User: How does a small binder grip a surface that mixes greasy side chains, charged groups and loops with exposed backbone? The target is a bacterial DUF3806 domain-containing protein, and the binder has 63 residues and three helices.

Target: MQEKKKMQEKFDEFIFYIDDLVDEIKTAANVQGFNLDLSLQSLSDLAYYIRKNNIVNDQEHIAEFLNCWVYLGEVFRLHANGAEWTVGVNEPKNINYGLYYLTGYNEIDSEFIPILYVNNFAQSKDRLDNDFFYKLVQSSINPEPPVNLDYLPTEED

Starting binder: SKRFTLAEGYEWVERVAAKSGLSDALAEGLGALFHHWFQENYPDAEEVTLAEFREMAEEVASQ

Predicted structure:
């Protein structure tokens, strides 16, 4: 069986279970007094939930870690017009390879990759504020200036 | 040839993002992409060359 076909099959299974994964974190967070209602405003509560429960990308927390980045992705999908889940299967060197991400929300094929953002937040301790996901989603939906590669270091720097 | 650690790469990503006018949240997002790229392509390296760093930056910038 081709590697690409296996990745697509795993992705189809993921899509089939998305609503269940979201329900799991909504329930778990509700027990702790958080209302994860898929609003943009709930993203502050998601951040608090991750910190309070020490949810990191490790074997002990892998199920909750999954539910956290799936939740972020679903909030994005519901608020970024045209966004749809997909999977990186074409280029092993591409950042998106083997990852589930959202695209289709703008004309330049931008990619929103929730697992990487949740992992960064979980590892950040107190460096990132609990409004990080909210600001990230808002900034990703709105037009941004392009990164200017002329600012990269040279041999002289 | 000039070489960069992971920490030095982070500093350059943040600097380039700031000079490009990106919001702080997007700059952090780019840092997350850079970290992933570094871990996937150079899992045991302590440093990368300037050429490798620029290749990463082009990939990240296309996001």
């Amino acid at each position: 069986m081709q590697e690409k076909k296996k990745m697509q099959e795993k992705f189809d299974e993921f899509i089939f279970y998305i609503d269940d994964l979201v329900d799991e974190i909504k329930t778990a967070a509700n027990v702790q007094g958080f209302n994860l209602d898929l609003s943009l405003q709930s993203l502050s509560d998601l951040a608090y939930y991750i910190r309070k429960n020490n949810i990191v990308n490790d074997q002990e927390h892998i199920a909750e870690f999954l539910n956290c980045w799936v939740y972020l992705g679903e909030v994005f999908r519901l608020h970024a017009n045209g966004a749809e889940w997909t999977v990186g299967v074409n280029e092993p060197k591409n950042i998106n390879y083997g990852l589930y991400y959202l695209t289709g929300y703008n004309e330049i094929d931008s990619e929103f990759i929730p697992i990487l953002y949740v992992n960064n937040f979980a590892q950040s301790k107190d460096r990132l504020d609990n409004d990080f996901f909210y600001k990230l989603v808002q900034s990703s939906i709105n037009p941004e200036p392009p990164v200017n590669l002329d600012y990269l270091p040279t041999e002289e720097d | 040839s000039k070489r960069f650690t992971l920490a030095e790469g982070y500093e350059w990503v943040e600097r380039v993002a700031a000079k490009s006018g990106l919001s702080d949240a997007l700059a952090e997002g780019l840092g997350a992409l850079f970290h992933h790229w570094f871990q996937e392509n150079y899992p045991d390296a302590e440093e990368v060359t300037l050429a490798e760093f620029r290749e990463m930056a082009e990939e990240v910038a296309s996001q």

Model: It has to cover the nonpolar patches while giving nearby polar groups a partner. Here, binder helices 1 and 3 meet the target's proline-rich stretch around V147 to P153, while helix 2 reaches from target I95 across to N120 and R127. All structures and binding effects here are computed, not measured.

User: For the first trial, would you keep S20Y or drop it?

Model: Drop it; predicted binding suffers badly against the starting design, our reference. Binder S20, in helix 1, rests against target V147 and hydrogen-bonds to the N148 backbone. With tyrosine, the binder cannot be placed reliably. The ring may be too bulky, but there are no dependable contacts to confirm that.

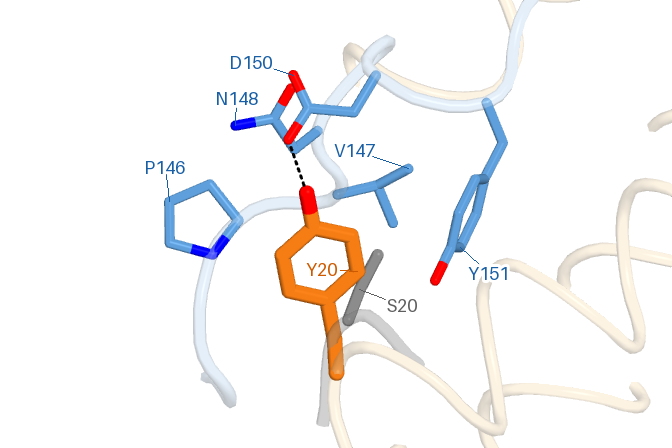
S20Y beside target V147, N148 and Y151, with the old side chain gray, the new one orange and target residues blue. Dashes in these pictures mark polar contacts in a single prediction; the description keeps to bonds found in a majority of the models.

User: How does E40K stack up against the reference?

Model: Far ahead in predicted binding, so it becomes the reference. Binder E40, in helix 2, has no stable partner, whereas lysine hydrogen-bonds to the backbone of target P92, K93 and N94. Its ammonium group can donate to carbonyl oxygens, which a carboxylate cannot. That probably outweighs the contacts lost between binder E59 and target N94 (a hydrogen bond) and between binder V60 and target I95.

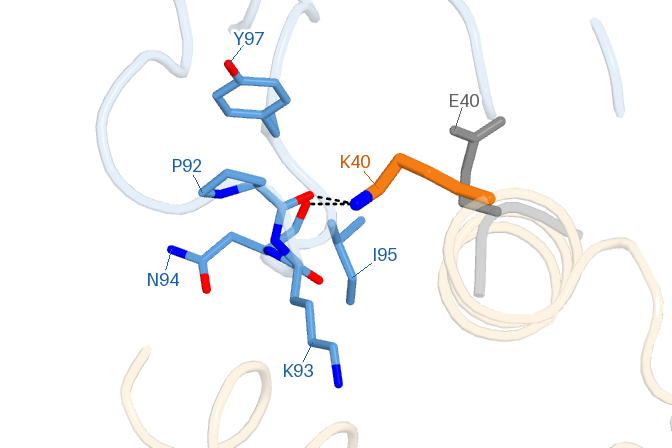
E40K beside target P92, K93 and N94.

User: I'm thinking about H36E. Is it worth it?

Model: Probably not; binding is predicted to fall sharply. Binder H36, in helix 2, nestles among target I95, L99 and L116 and hydrogen-bonds to the I95 backbone. Glutamate keeps L116 but leaves I95 and L99, bonding to target N119 and N120 instead. Those bonds seem a poor exchange for a ring that both covers nonpolar surface and satisfies the backbone.

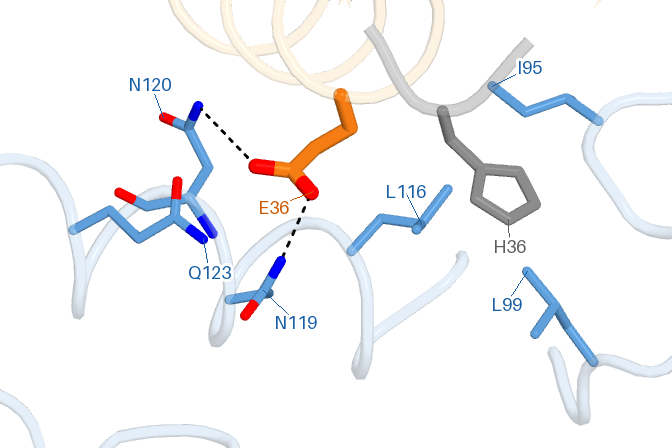
H36E among target I95, L99, L116, N119 and N120.

User: Does N41L bind more tightly or more loosely than the reference?

Model: More loosely, by prediction. Binder N41, in helix 2, touches target K93 and hydrogen-bonds to its backbone. Leucine's side chain cannot make that bond and finds no lasting contact. Binder L33 and H36 also lose their packing against target I95, suggesting a poorer fit along this loop.

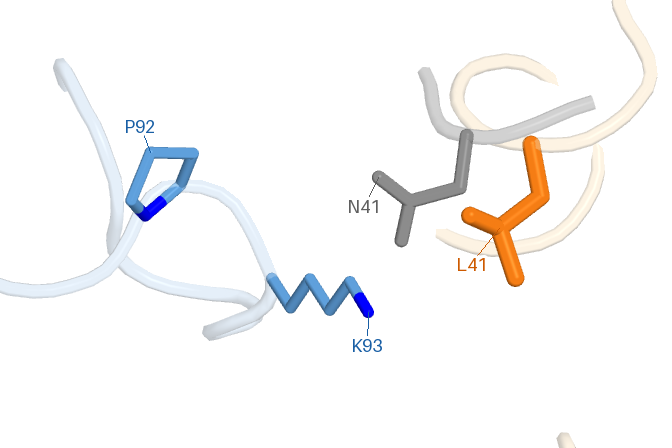
N41L beside target P92 and K93.

User: Would you keep N41Q or drop it?

Model: Drop it; computed binding suffers greatly. Glutamine retains the amide but only grazes target K93, without the backbone bond, and binder H36 again loses its packing against target I95. Being polar is apparently not enough: the extra methylene may put the amide out of position.

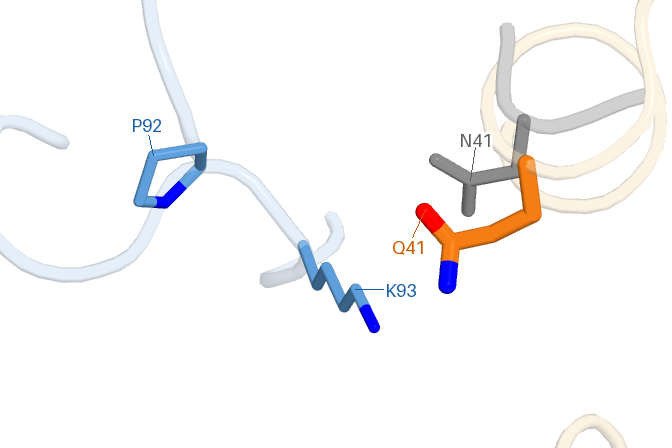
N41Q beside target P92 and K93.

User: Where does L26Q stand against the reference?

Model: Far behind in predicted binding. At this helix 2 position, both side chains lie against target S139 and E144, so the direct contacts don't explain it. Elsewhere, binder S20 loses target V147, and binder S23 and K40 lose hydrogen bonds to target S139 and K93, respectively. A polar amide here may unsettle the wider fit.

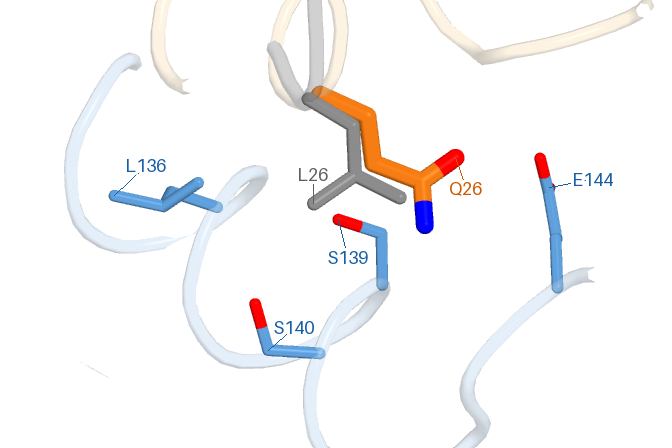
L26Q near target L136, S139 and E144.

User: Is W12F worth making?

Model: Probably not; weaker binding is expected. Binder W12, in helix 1, contacts target P153 and D157, while phenylalanine reaches only P153. Binder A32 also loses target L116, although binder S23 gains hydrogen bonding to target E144. The losses may outweigh the gain, but the cause is uncertain.

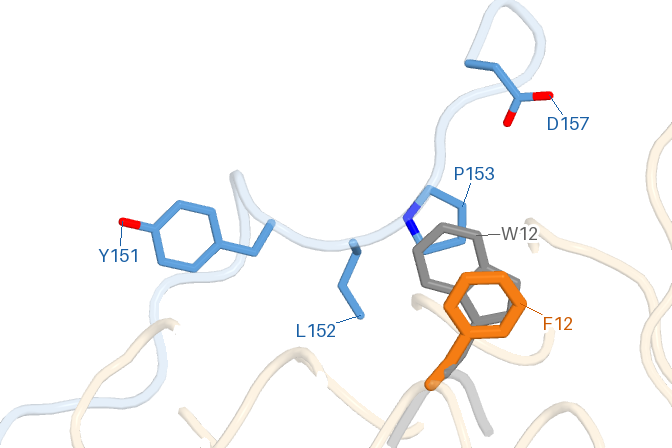
W12F near target P153 and D157.

User: Is binding tighter or looser with F4V?

Model: Neither; it is predicted to bind about as well, and the reference stays. Binder F4, in the opening loop, leans on target P153, and valine gives up that contact. Binder W12, L50 and F53 also cover this proline, which may make the phenyl ring dispensable.

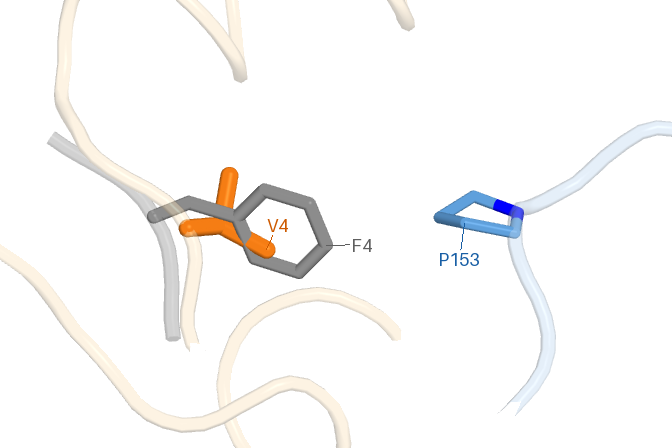
F4V beside target P153.

User: Should I keep E59L or drop it?

Model: Drop it; modelled binding suffers. Binder E59, in helix 3, sits against target N94 and I95 and hydrogen-bonds to the I95 backbone. Leucine merely brushes K93 and I95, and binder K40 loses its bonds to target K93 and N94. This edge of the loop seems to prefer a polar partner.

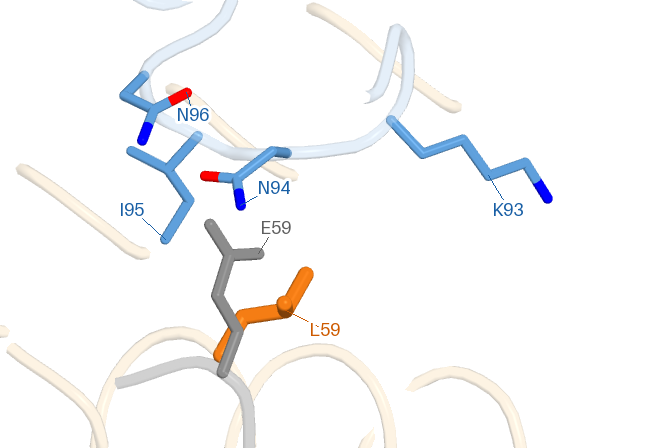
E59L beside target K93, N94 and I95.

User: How does Y10R compare with the reference?

Model: It is ahead in predicted binding, making Y10R/E40K the reference. Binder Y10, in helix 1, has no consistent contact, while arginine hydrogen-bonds to target N120. Packing also appears between binder L22 and target V147, binder L33 and target L116, and binder V60 and target I95. These gains plausibly offset the nearby positive charge of target R127 and some losses, including binder K40's bond to target K93.

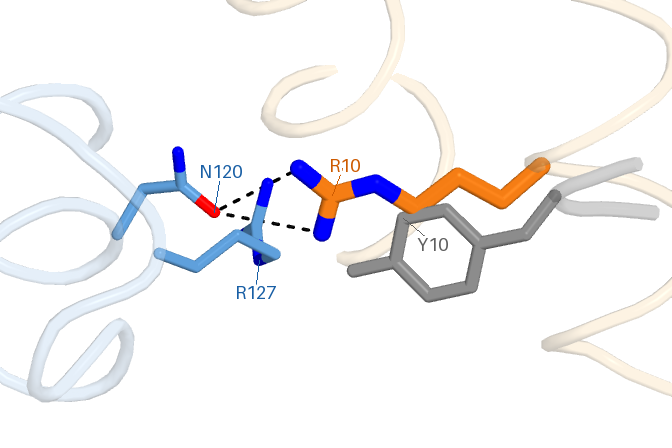
Y10R near target N120 and R127.

User: Would S1K be worthwhile?

Model: Not for binding; no real change is expected, so it isn't carried forward. Binder S1 skims target E155, and lysine forms a backbone-to-backbone hydrogen bond with it. That bond doesn't use the new charge, and may be worth little at a chain end.

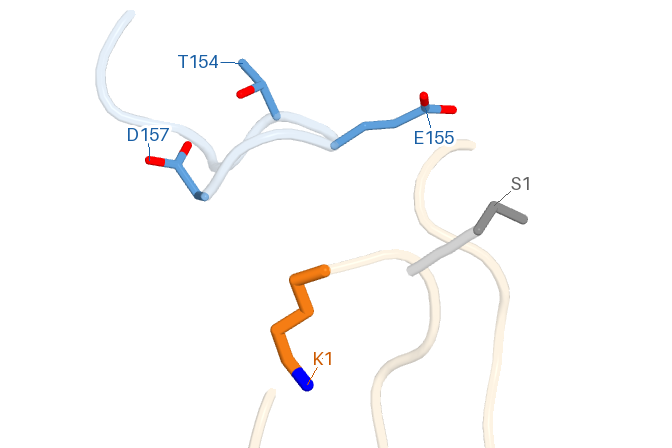
S1K near target T154, E155 and D157, with the old binder laid onto the new pose.

User: Does E28Q hold the target more tightly or more loosely?

Model: More loosely, according to the prediction. Binder E28, in helix 2, forms a salt bridge with target R127 and a hydrogen bond to N120. Glutamine loses both while still touching target L128 and F132. Because the side chains are similar in size, the negative charge is probably what matters.

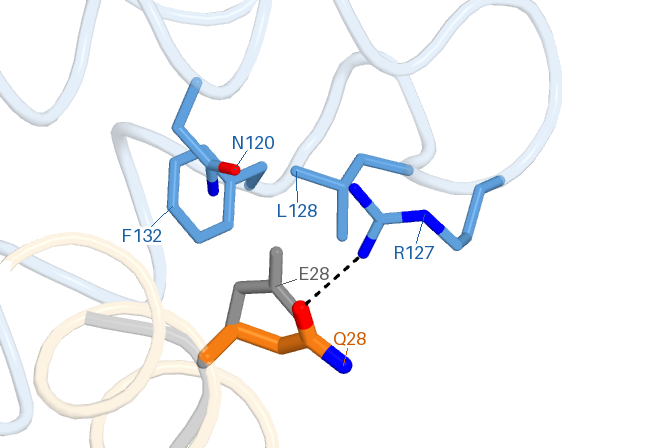
E28Q among target N120, R127, L128 and F132.

User: Keep or drop L26M?

Model: Either way; predicted binding hardly shifts, and leucine stays. In this reference, binder L26 touches target E144, whereas methionine lies against S139 and S140. Taken with L26Q, this suggests that nonpolar character matters more here than exact shape.

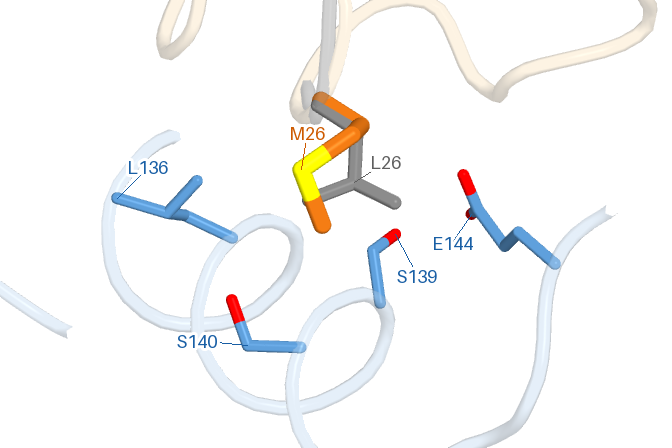
L26M near target S139, S140 and E144.

User: How does H35Q measure up?

Model: Roughly level in computed binding, so the reference stands. Binder H35, in helix 2, has no regular partner, and glutamine adds a hydrogen bond to target Q123. That bond may only repay the cost of taking both amides away from water.

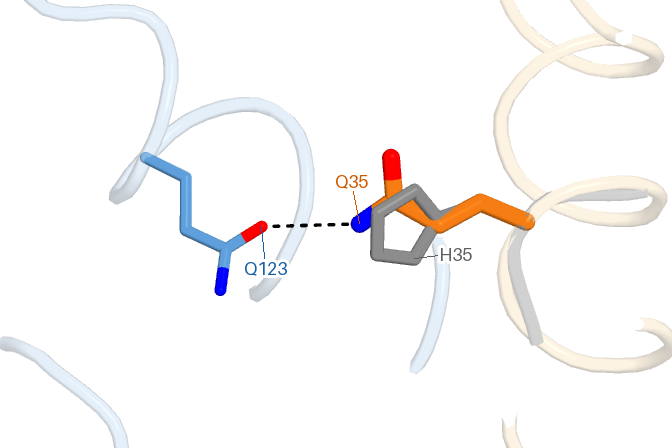
H35Q beside target Q123.

User: What about W12T? Is that mutation worth it?

Model: Not for binding; little change is predicted, and tryptophan stays. Both side chains contact target P153. Binder W12 already lacks the target D157 contact in this reference, which might explain why threonine is tolerated when phenylalanine was not. The differing references prevent a direct comparison.

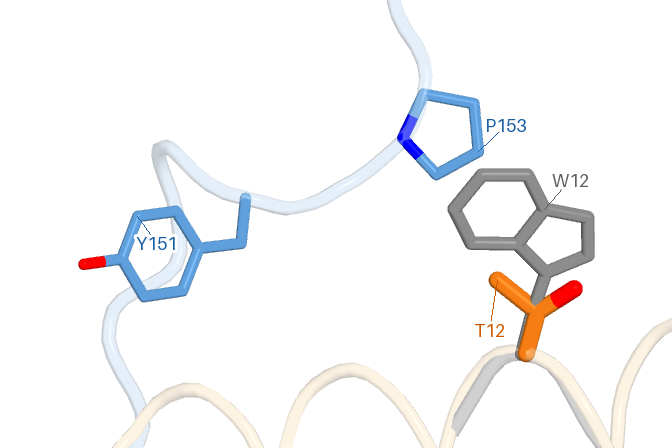
W12T near target Y151 and P153.

User: Does L22F tighten or loosen binding?

Model: Neither; modelled binding is about the same, and leucine is retained. Binder L22, in the loop after helix 1, contacts target P145 and V147. Phenylalanine adds P146, while binder V60 loses target I95. Covering more of this proline-rich loop seems to bring no net benefit.

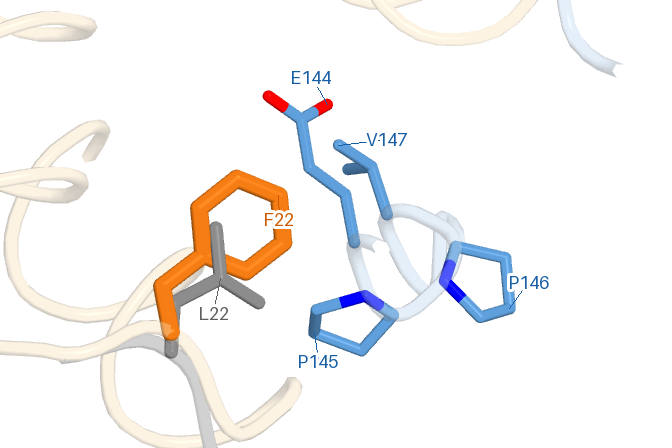
L22F beside target P145, P146 and V147.

User: Which design ranks best overall?

Model: Y10R/E40K, whose predicted binding is far better than the start's, with a confidently modelled interface.

Final binder: SKRFTLAEGREWVERVAAKSGLSDALAEGLGALFHHWFQKNYPDAEEVTLAEFREMAEEVASQ

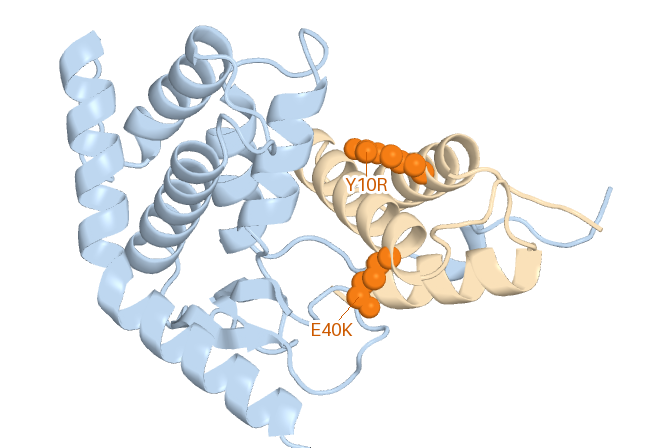
The final complex, with the target pale blue, the binder pale orange and the Y10R/E40K side chains as orange spheres.

User: So what does this target want from a binder?

Model: The predictions favor well-placed hydrogen bonds to the backbone of the target's P92 to I95 loop. On the binder, that means lysine at 40, the short amide of asparagine at 41, glutamate at 59, and histidine at 36, whose ring also covers the neighboring nonpolar patch. Around target N120 and R127, they favor a negative charge at binder 28 and the long reach of arginine at 10.

They also favor a nonpolar residue, leucine or methionine, at binder 26 and, more tentatively, a small one at 20. Binder positions 1, 4, 22 and 35 tolerate the mutations tried, while 12 gives mixed results. For predicted binding, avoid tyrosine at 20, glutamine at 26 or 28, glutamate at 36 or 40, leucine at 41 or 59, and even a slightly longer amide at 41.